# Mutating a minibinder against a PqqD family protein

The target is a PqqD family protein from an unclassified Brachybacterium.

Target sequence: MRYRLKDLVHDEHEDGTMWVGALPHGPIVQVTGAGLLVMDAMLAAEGEPRDAAEITAFLRTMYEDLPVEAEGMIAEFLRELEQLGVVEQEH

Starting binder: MSLLERIKKKAKEIKENIEFVGEIKFSKDGFEFDRLVAEIKGGDEESAEVFHILFSIEYDDEFSEEEKKELEEIKEELKKEFEKKAQ

The two are predicted to dock like this:
Amino acid sequence: MRYRLKDLVHDEHEDGTMWVGALPHGPIVQVTGAGLLVMDAMLAAEGEPRDAAEITAFLRTMYEDLPVEAEGMIAEFLRELEQLGVVEQEH
Amino acid sequence: MSLLERIKKKAKEIKENIEFVGEIKFSKDGFEFDRLVAEIKGGDEESAEVFHILFSIEYDDEFSEEEKKELEEIKEELKKEFEKKAQ
């Protein structure tokens, strides 16, 4: 399943966090940890759709220590972001 | 009303109407997904605009250094309220 980041208000990484507003009708989401890495990967894609495998591959070019389970965890995180209105499915 | 005063007023409304809706955590071997989710009751386009201004203030040339300091304090107050309600 490929997703792209919606054109939402987002903020800088203060204290290792990113703030995303799915306003006016959705939530405010604070993203930390590995979720921040996923958000950075999607921002680097500049609106191009990505699936979990593509995001994981991108992150492996930047980080040596991603767990074997990273792709599955990223896939689940993307599904949750879509439910929150932060990303949208590409059809 | 000045732009700063409009922002202060709207920020107070956001702070008063913010509601924590959930936290999701996944972790393994330091690979951790944490997020806090809040909702603003009665959110509107001005709420979105104020959120954008507050969370991108470094890049805004419309405000003096004194005004940026005030906006930064407002931003920090919102973050604290969100984190307080998440507990």
């Amino acid at each position: 399943m490929r997703y792209r980041l919606k054109d939402l208000v987002h903020d800088e990484h203060e204290d290792g966090t990113m703030w995303v507003g799915a306003l006016p009708h959705g939530p405010i989401v604070q993203v930390t940890g590995a979720g921040l890495l996923v958000m950075d990967a999607m921002l680097a894609a500049e609106g191009e759709p990505r699936d979990a495998a593509e995001i994981t591959a991108f992150l492996r070019t930047m980080y040596e220590d991603l767990p074997v389970e990273a792709e599955g965890m990223i896939a689940e995180f993307l599904r949750e972001l879509e439910q929150l209105g932060v990303v949208e499915q590409e059809h | 009303m000045s732009l700063l005063e409009r922002i202060k007023k709207k920020a107070k409304e956001i702070k008063e109407n913010i509601e924590f809706v959930g936290e999701i955590k996944f972790s393994k071997d330091g690979f951790e997904f944490d997020r806090l989710v809040a909702e603003i009751k009665g959110g509107d386009e001005e709420s979105a605009e104020v959120f954008h201004i507050l969370f991108s203030i470094e890049y805004d040339d419309e405000f003096s250094e004194e005004e940026k300091k005030e906006l930064e304090e407002i931003k920090e107050e919102l973050k604290k309220e969100f984190e307080k309600k998440a507990q």

All structures and changes in binding described here are computed predictions, not measurements.

## 1. Is F33M predicted to sacrifice binding strength?

No, predicted strength is preserved. On the binder's second strand, F33 packs against target residues A34, G35, V38, M73, I74 and F77. Methionine keeps all but G35 and V38, while the binder's F31 loses touch with target L66. A flexible hydrophobic chain seems to fill enough of this nonpolar site. With no gain, the starting design remains the parent, the best design so far.

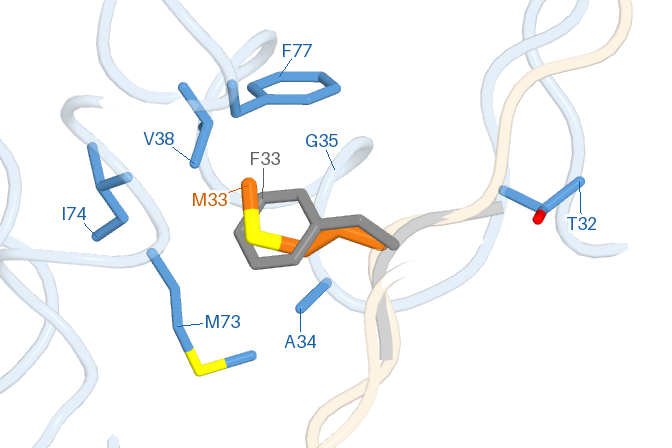
F33M near target A34, V38, M73, I74 and F77, with the old side chain gray, the new one orange and target residues blue. Each close-up shows one of several predicted models, with close polar atoms joined by dashes; the description keeps to bonds found in a majority of the models.

## 2. Is predicted binding diminished in the A48L mutant?

Yes, it is diminished. A48, in the binder's second helix, rests against target L23. The leucine mutant cannot be placed reliably on the target, so its contacts are unknown. The space may suit only a small side chain, and alanine stays.

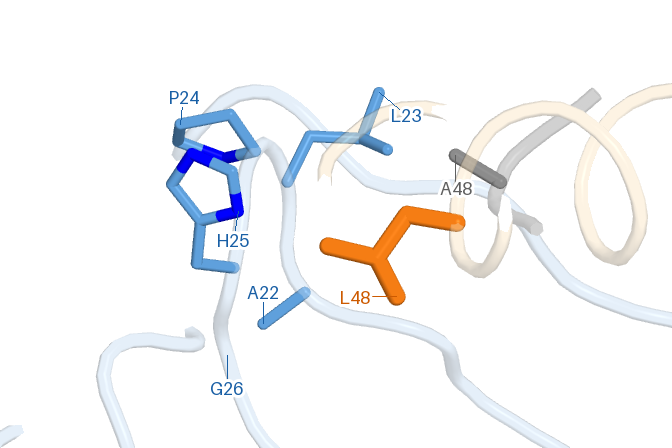
A48L beside target L23, P24 and H25.

## 3. Is D44W expected to improve on the parent?

No, it is a predicted step backward. D44 lies in a binder loop and only grazes target P24. With tryptophan, no trustworthy complex emerges. So slight a contact does not explain the loss, though aspartate may help shape the loop.

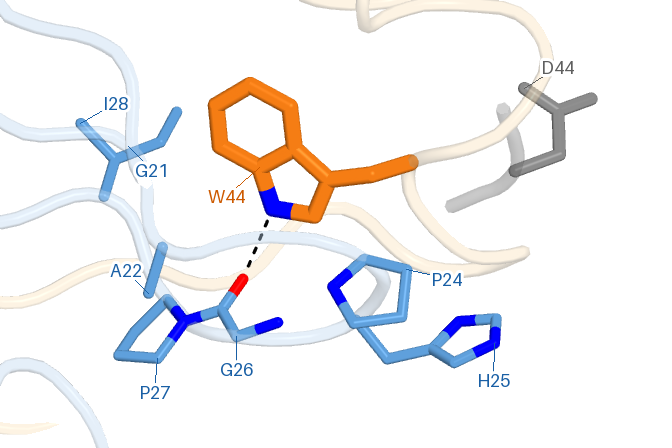
D44W near target P24, H25, P27 and I28.

## 4. Is L36M a neutral change for predicted binding?

Yes, it is neutral. L36, on the binder's second strand, packs against target Q30, and their backbones share a hydrogen bond. Methionine, similar in size and also nonpolar, keeps both interactions. The parent is unchanged.

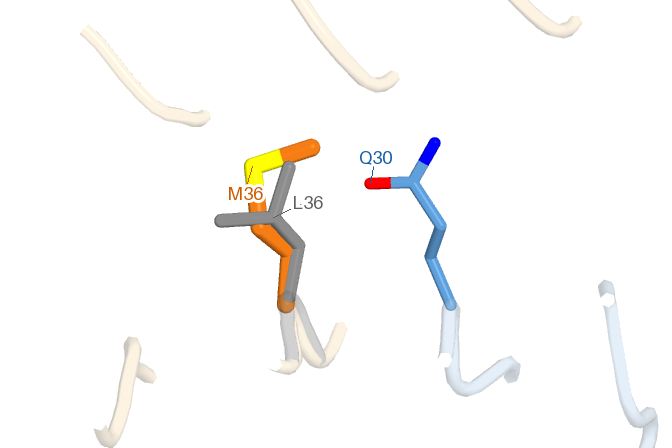
L36M next to target Q30.

## 5. Does F31E sacrifice binding strength in the prediction?

Yes, predicted strength is sacrificed. F31, on the binder's second strand, sits among target A34, L66, P67, A70, M73 and I74. The glutamate mutant has no dependable binding pose. This nonpolar patch offers nothing to offset a buried charge, which is the likely problem.

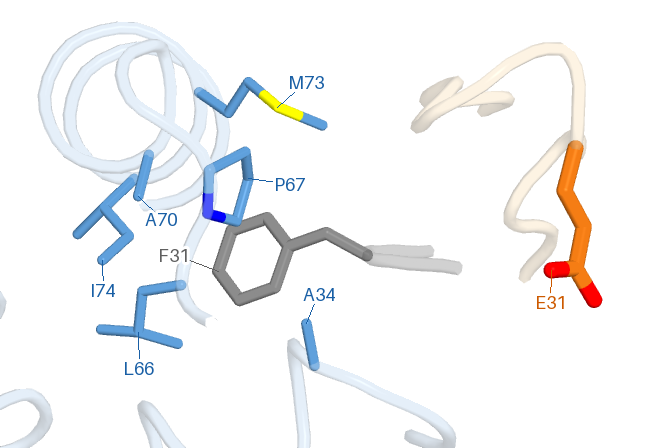
F31E laid onto the parent's pose, among target A34, L66, P67, A70, M73 and I74.

## 6. Is modelled binding diminished with E45I?

No, it is undiminished, though no better. E45, in the binder's second helix, leans on target P24, and isoleucine does the same. The contact apparently needs only a few side-chain carbons, which either residue supplies. Glutamate is retained.

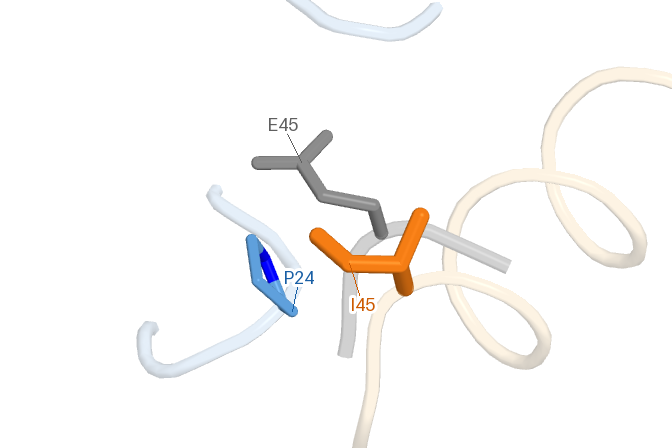
E45I beside target P24.

## 7. Is the F82E mutant predicted to be an improvement?

No, it is a step backward in the prediction. F82, in the binder's third helix, packs against target W19 and Q30. Glutamate leaves the arrangement of the complex uncertain. A small charged group is probably a poor substitute for an aromatic ring against tryptophan.

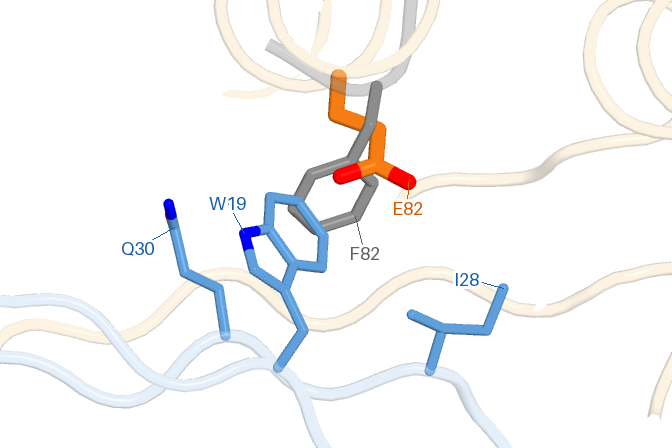
F82E near target W19, I28 and Q30.

## 8. As far as computed binding goes, is F26L neutral?

Yes, it makes little difference. From the binder's first strand, F26 brushes target M73, E76 and E80. Leucine packs more closely on M73 and E76, without a predicted benefit. Either hydrophobic residue seems adequate, and phenylalanine stays.

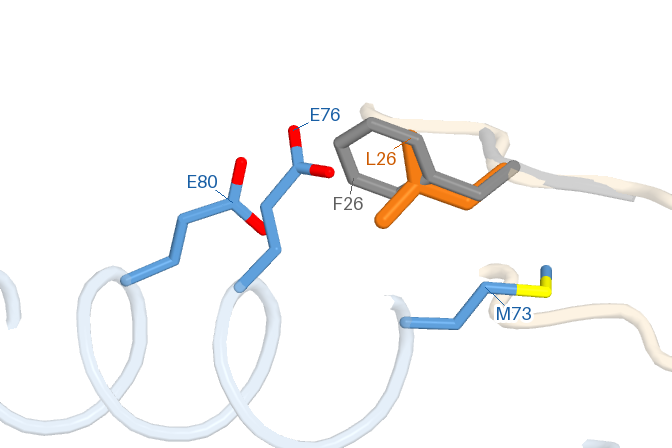
F26L facing target M73, E76 and E80.

## 9. Is F55E expected to cost binding strength?

Yes, predicted strength falls. F55, in the binder's second helix, lies against target D11 and W19. The glutamate mutant finds no convincing position on the target. Losing the ring beside W19 is a plausible cause, and a negative charge near D11 could add to the harm.

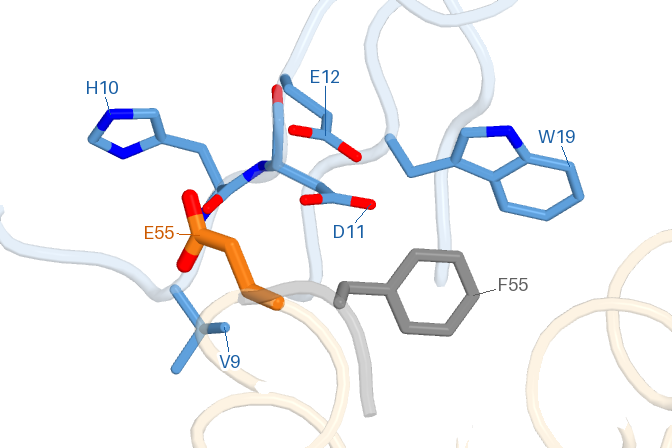
F55E laid onto the parent's pose, near target V9, H10, D11 and W19.

## 10. Does H52L diminish predicted binding?

Yes, it does. H52, also in the binder's second helix, packs against target V9, and the leucine mutant gives no reliable complex. Leucine would seem a natural partner for valine, so this contact does not explain the result. Histidine's flat shape or polarity may matter.

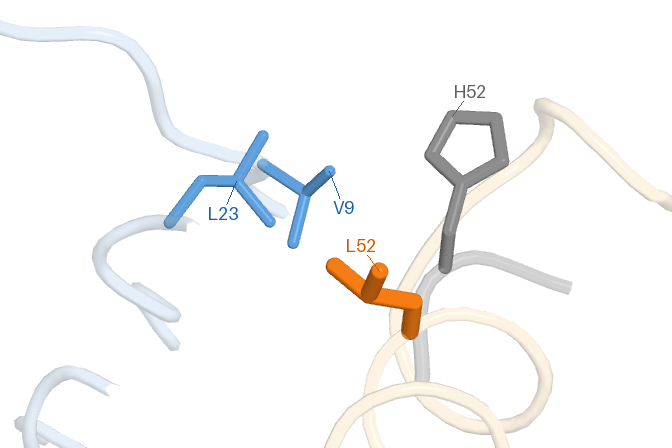
H52L near target V9 and L23.

## 11. Is E45Y a predicted improvement on the parent?

No, the two are roughly equal. Tyrosine packs against target P24, as the binder's glutamate does. Charged, branched and aromatic side chains all fare alike here, which suggests an undemanding contact. The starting design is still the parent.

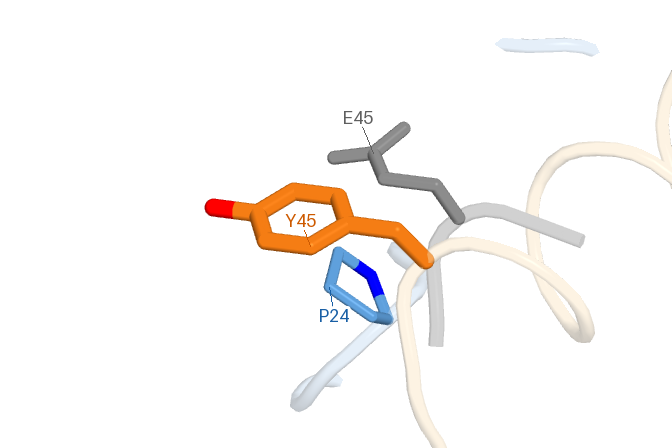
E45Y beside target P24.

## 12. Is D44M predicted to be neutral for binding?

No, it is predicted to be detrimental. The loop's aspartate only skims target P24, yet replacing it with methionine leaves the binding pose unresolved, as tryptophan does. Since both a flexible and a rigid hydrophobic residue fare worse, the loop may need something short or polar.

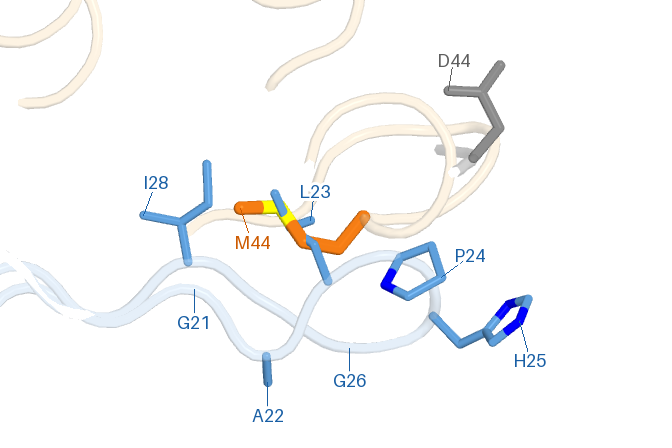
D44M laid onto the parent's pose, near target L23, P24, H25 and I28.

## 13. Does R35I sacrifice predicted binding strength?

No, predicted strength improves greatly. R35, on the binder's second strand, packs against target V29 and F77 and forms a salt bridge with target E80. Isoleucine keeps the packing and gives up the bridge. Elsewhere, binder F26 gains contact with target F77 and binder E83 with target W19, while binder D34 loses a hydrogen bond to target T32.

Isoleucine favors strands and matches these nonpolar neighbors, which probably outweighs the lost charge pair. This mutant becomes the parent.

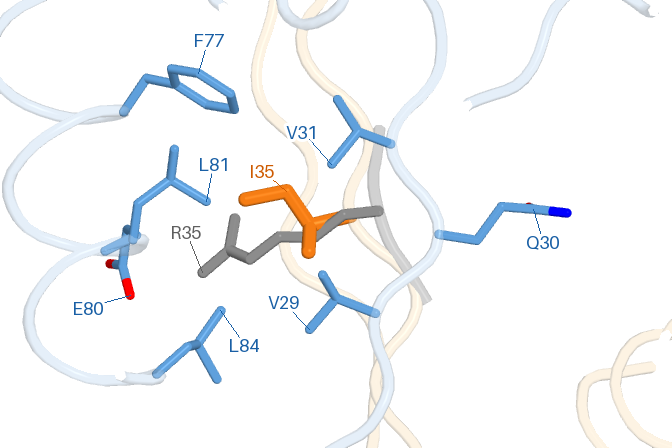
R35I among target V29, V31, F77, E80, L81 and L84.

## 14. With I35 in place, is predicted binding diminished by L36M?

No, it is again about the same. Methionine keeps the backbone hydrogen bond to target Q30, but this time loses leucine's packing against that residue. The binder's I35 also parts from target V29. Neither contact appears essential, and the mutation is not carried forward.

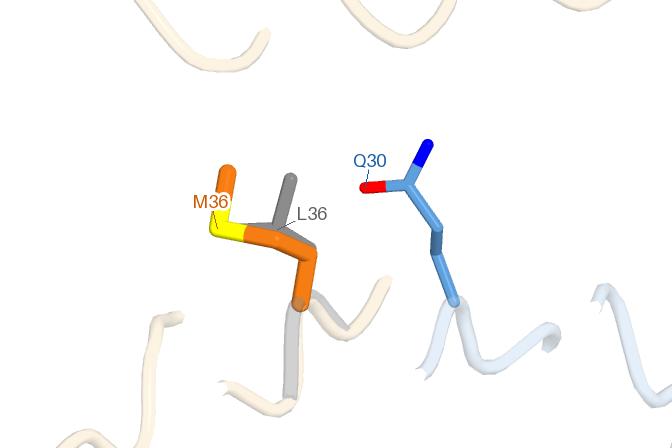
L36M next to target Q30, in the binder carrying I35.

## 15. Is L36K expected to be an improvement on the parent?

Yes, it is a predicted improvement. Lysine retains the backbone hydrogen bond to target Q30 and loses the packing there, while binder I35 loses target V29. Methionine produces the same changes without a gain, so the contacts do not explain the difference. A positive charge may simply suit this acidic target. The parent now carries R35I and L36K.

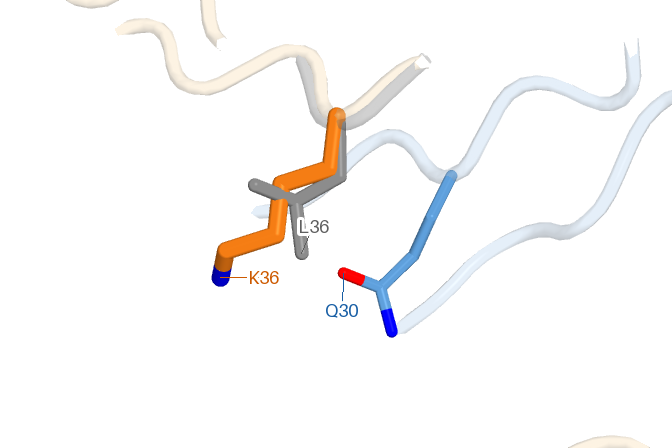
L36K next to target Q30.

## 16. Is F31Y a neutral change in the prediction?

No, predicted binding suffers. In the parent, F31 packs against target A34, L66, P67, A70 and M73. Tyrosine keeps the first three and reaches target D65, hydrogen bonding to its backbone, but leaves A70 and M73. Binder F33 also loses target V38 and I74.

The hydroxyl seems to draw the ring out of its nonpolar seat. As with glutamate, added polarity is unfavorable, and phenylalanine stays.

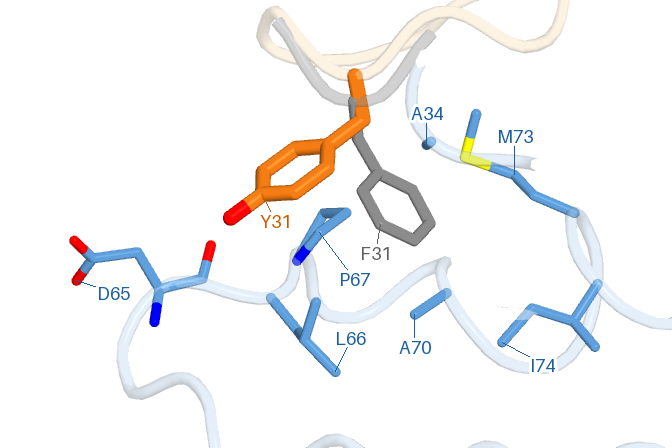
F31Y among target A34, D65, L66, P67, A70 and M73.

## 17. Is F55K predicted to give up binding strength?

Yes, predicted strength drops. Phenylalanine packs against target D11 and W19, whereas lysine turns to target V9 and H10 and hydrogen bonds to the H10 backbone. Binder F31 gains target I74, but binder I40 loses target L23, and binder F51 loses target V20 and G21.

Both charges fare worse at this position, which points to the missing ring more than to the sign of the charge. F55 is kept.

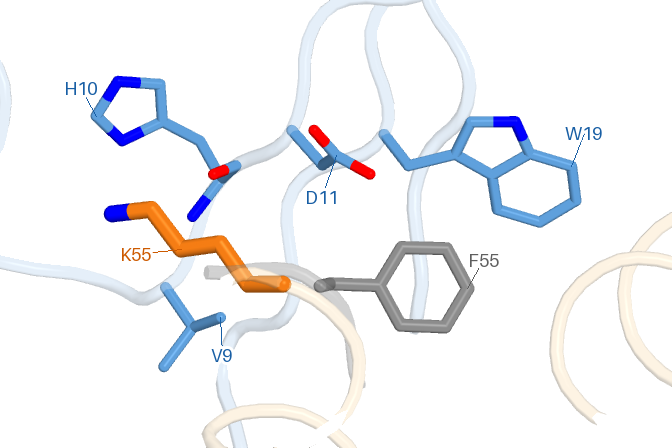
F55K near target V9, H10, D11 and W19.

## 18. Is computed binding diminished in the A38W mutant?

No, it is enhanced. A38, on the binder's second strand, contributes only a backbone hydrogen bond with target I28. Tryptophan keeps that bond and packs against target W19, I28 and Q30. Binder F55 gains a backbone hydrogen bond with target D11, while binder F82 loses target Q30. The large ring probably covers surface that alanine cannot reach, and the mutation is kept.

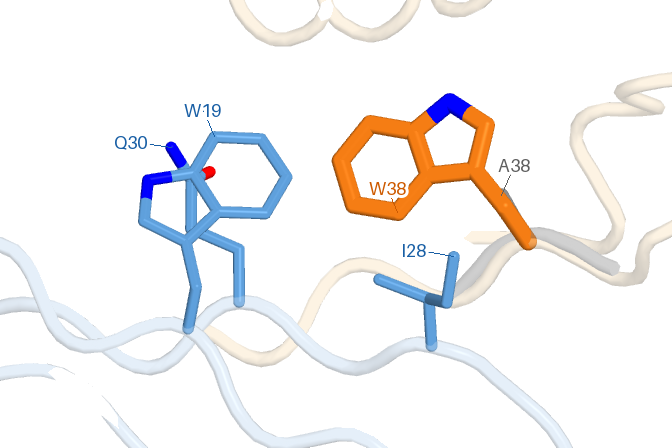
A38W against target W19, I28 and Q30.

## What does this target want from a binder?

The best design combines R35I, L36K and A38W. It is predicted to bind far better than the starting design, with a confidently modelled interface.

Final binder: MSLLERIKKKAKEIKENIEFVGEIKFSKDGFEFDIKVWEIKGGDEESAEVFHILFSIEYDDEFSEEEKKELEEIKEELKKEFEKKAQ

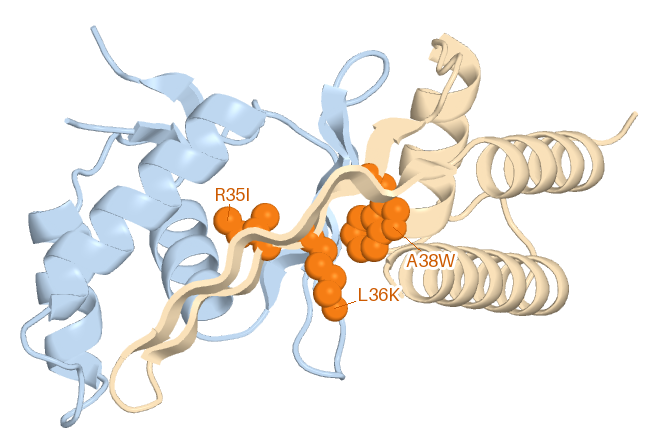
The final complex, with the target pale blue, the binder pale orange and the side chains that differ from the start as orange spheres.

The predictions favor a binder strand that pairs with the target's backbone, with binder positions 32, 34, 36 and 38 bonding to target A34, T32, Q30 and I28, respectively. Toward the target's helices, they favor nonpolar side chains: phenylalanine at 31, phenylalanine or methionine at 33, and isoleucine at 35, the largest single gain. Lysine is preferred at 36, for reasons that remain unclear.

Around target W19, the predictions favor aromatic rings at binder positions 38, 55 and 82. Binder V37, I40 and F51 add nonpolar packing, though they are untested. Positions 26 and 45 tolerate the replacements tried.

The changes to avoid, according to the predictions, are added polarity at binder position 31, charge at 55, glutamate at 82, leucine in place of A48 or H52, and large hydrophobic residues in place of D44. Here a new hydrogen bond does not appear to repay lost nonpolar packing, while a salt bridge can be worth giving up for a side chain that better matches its surroundings.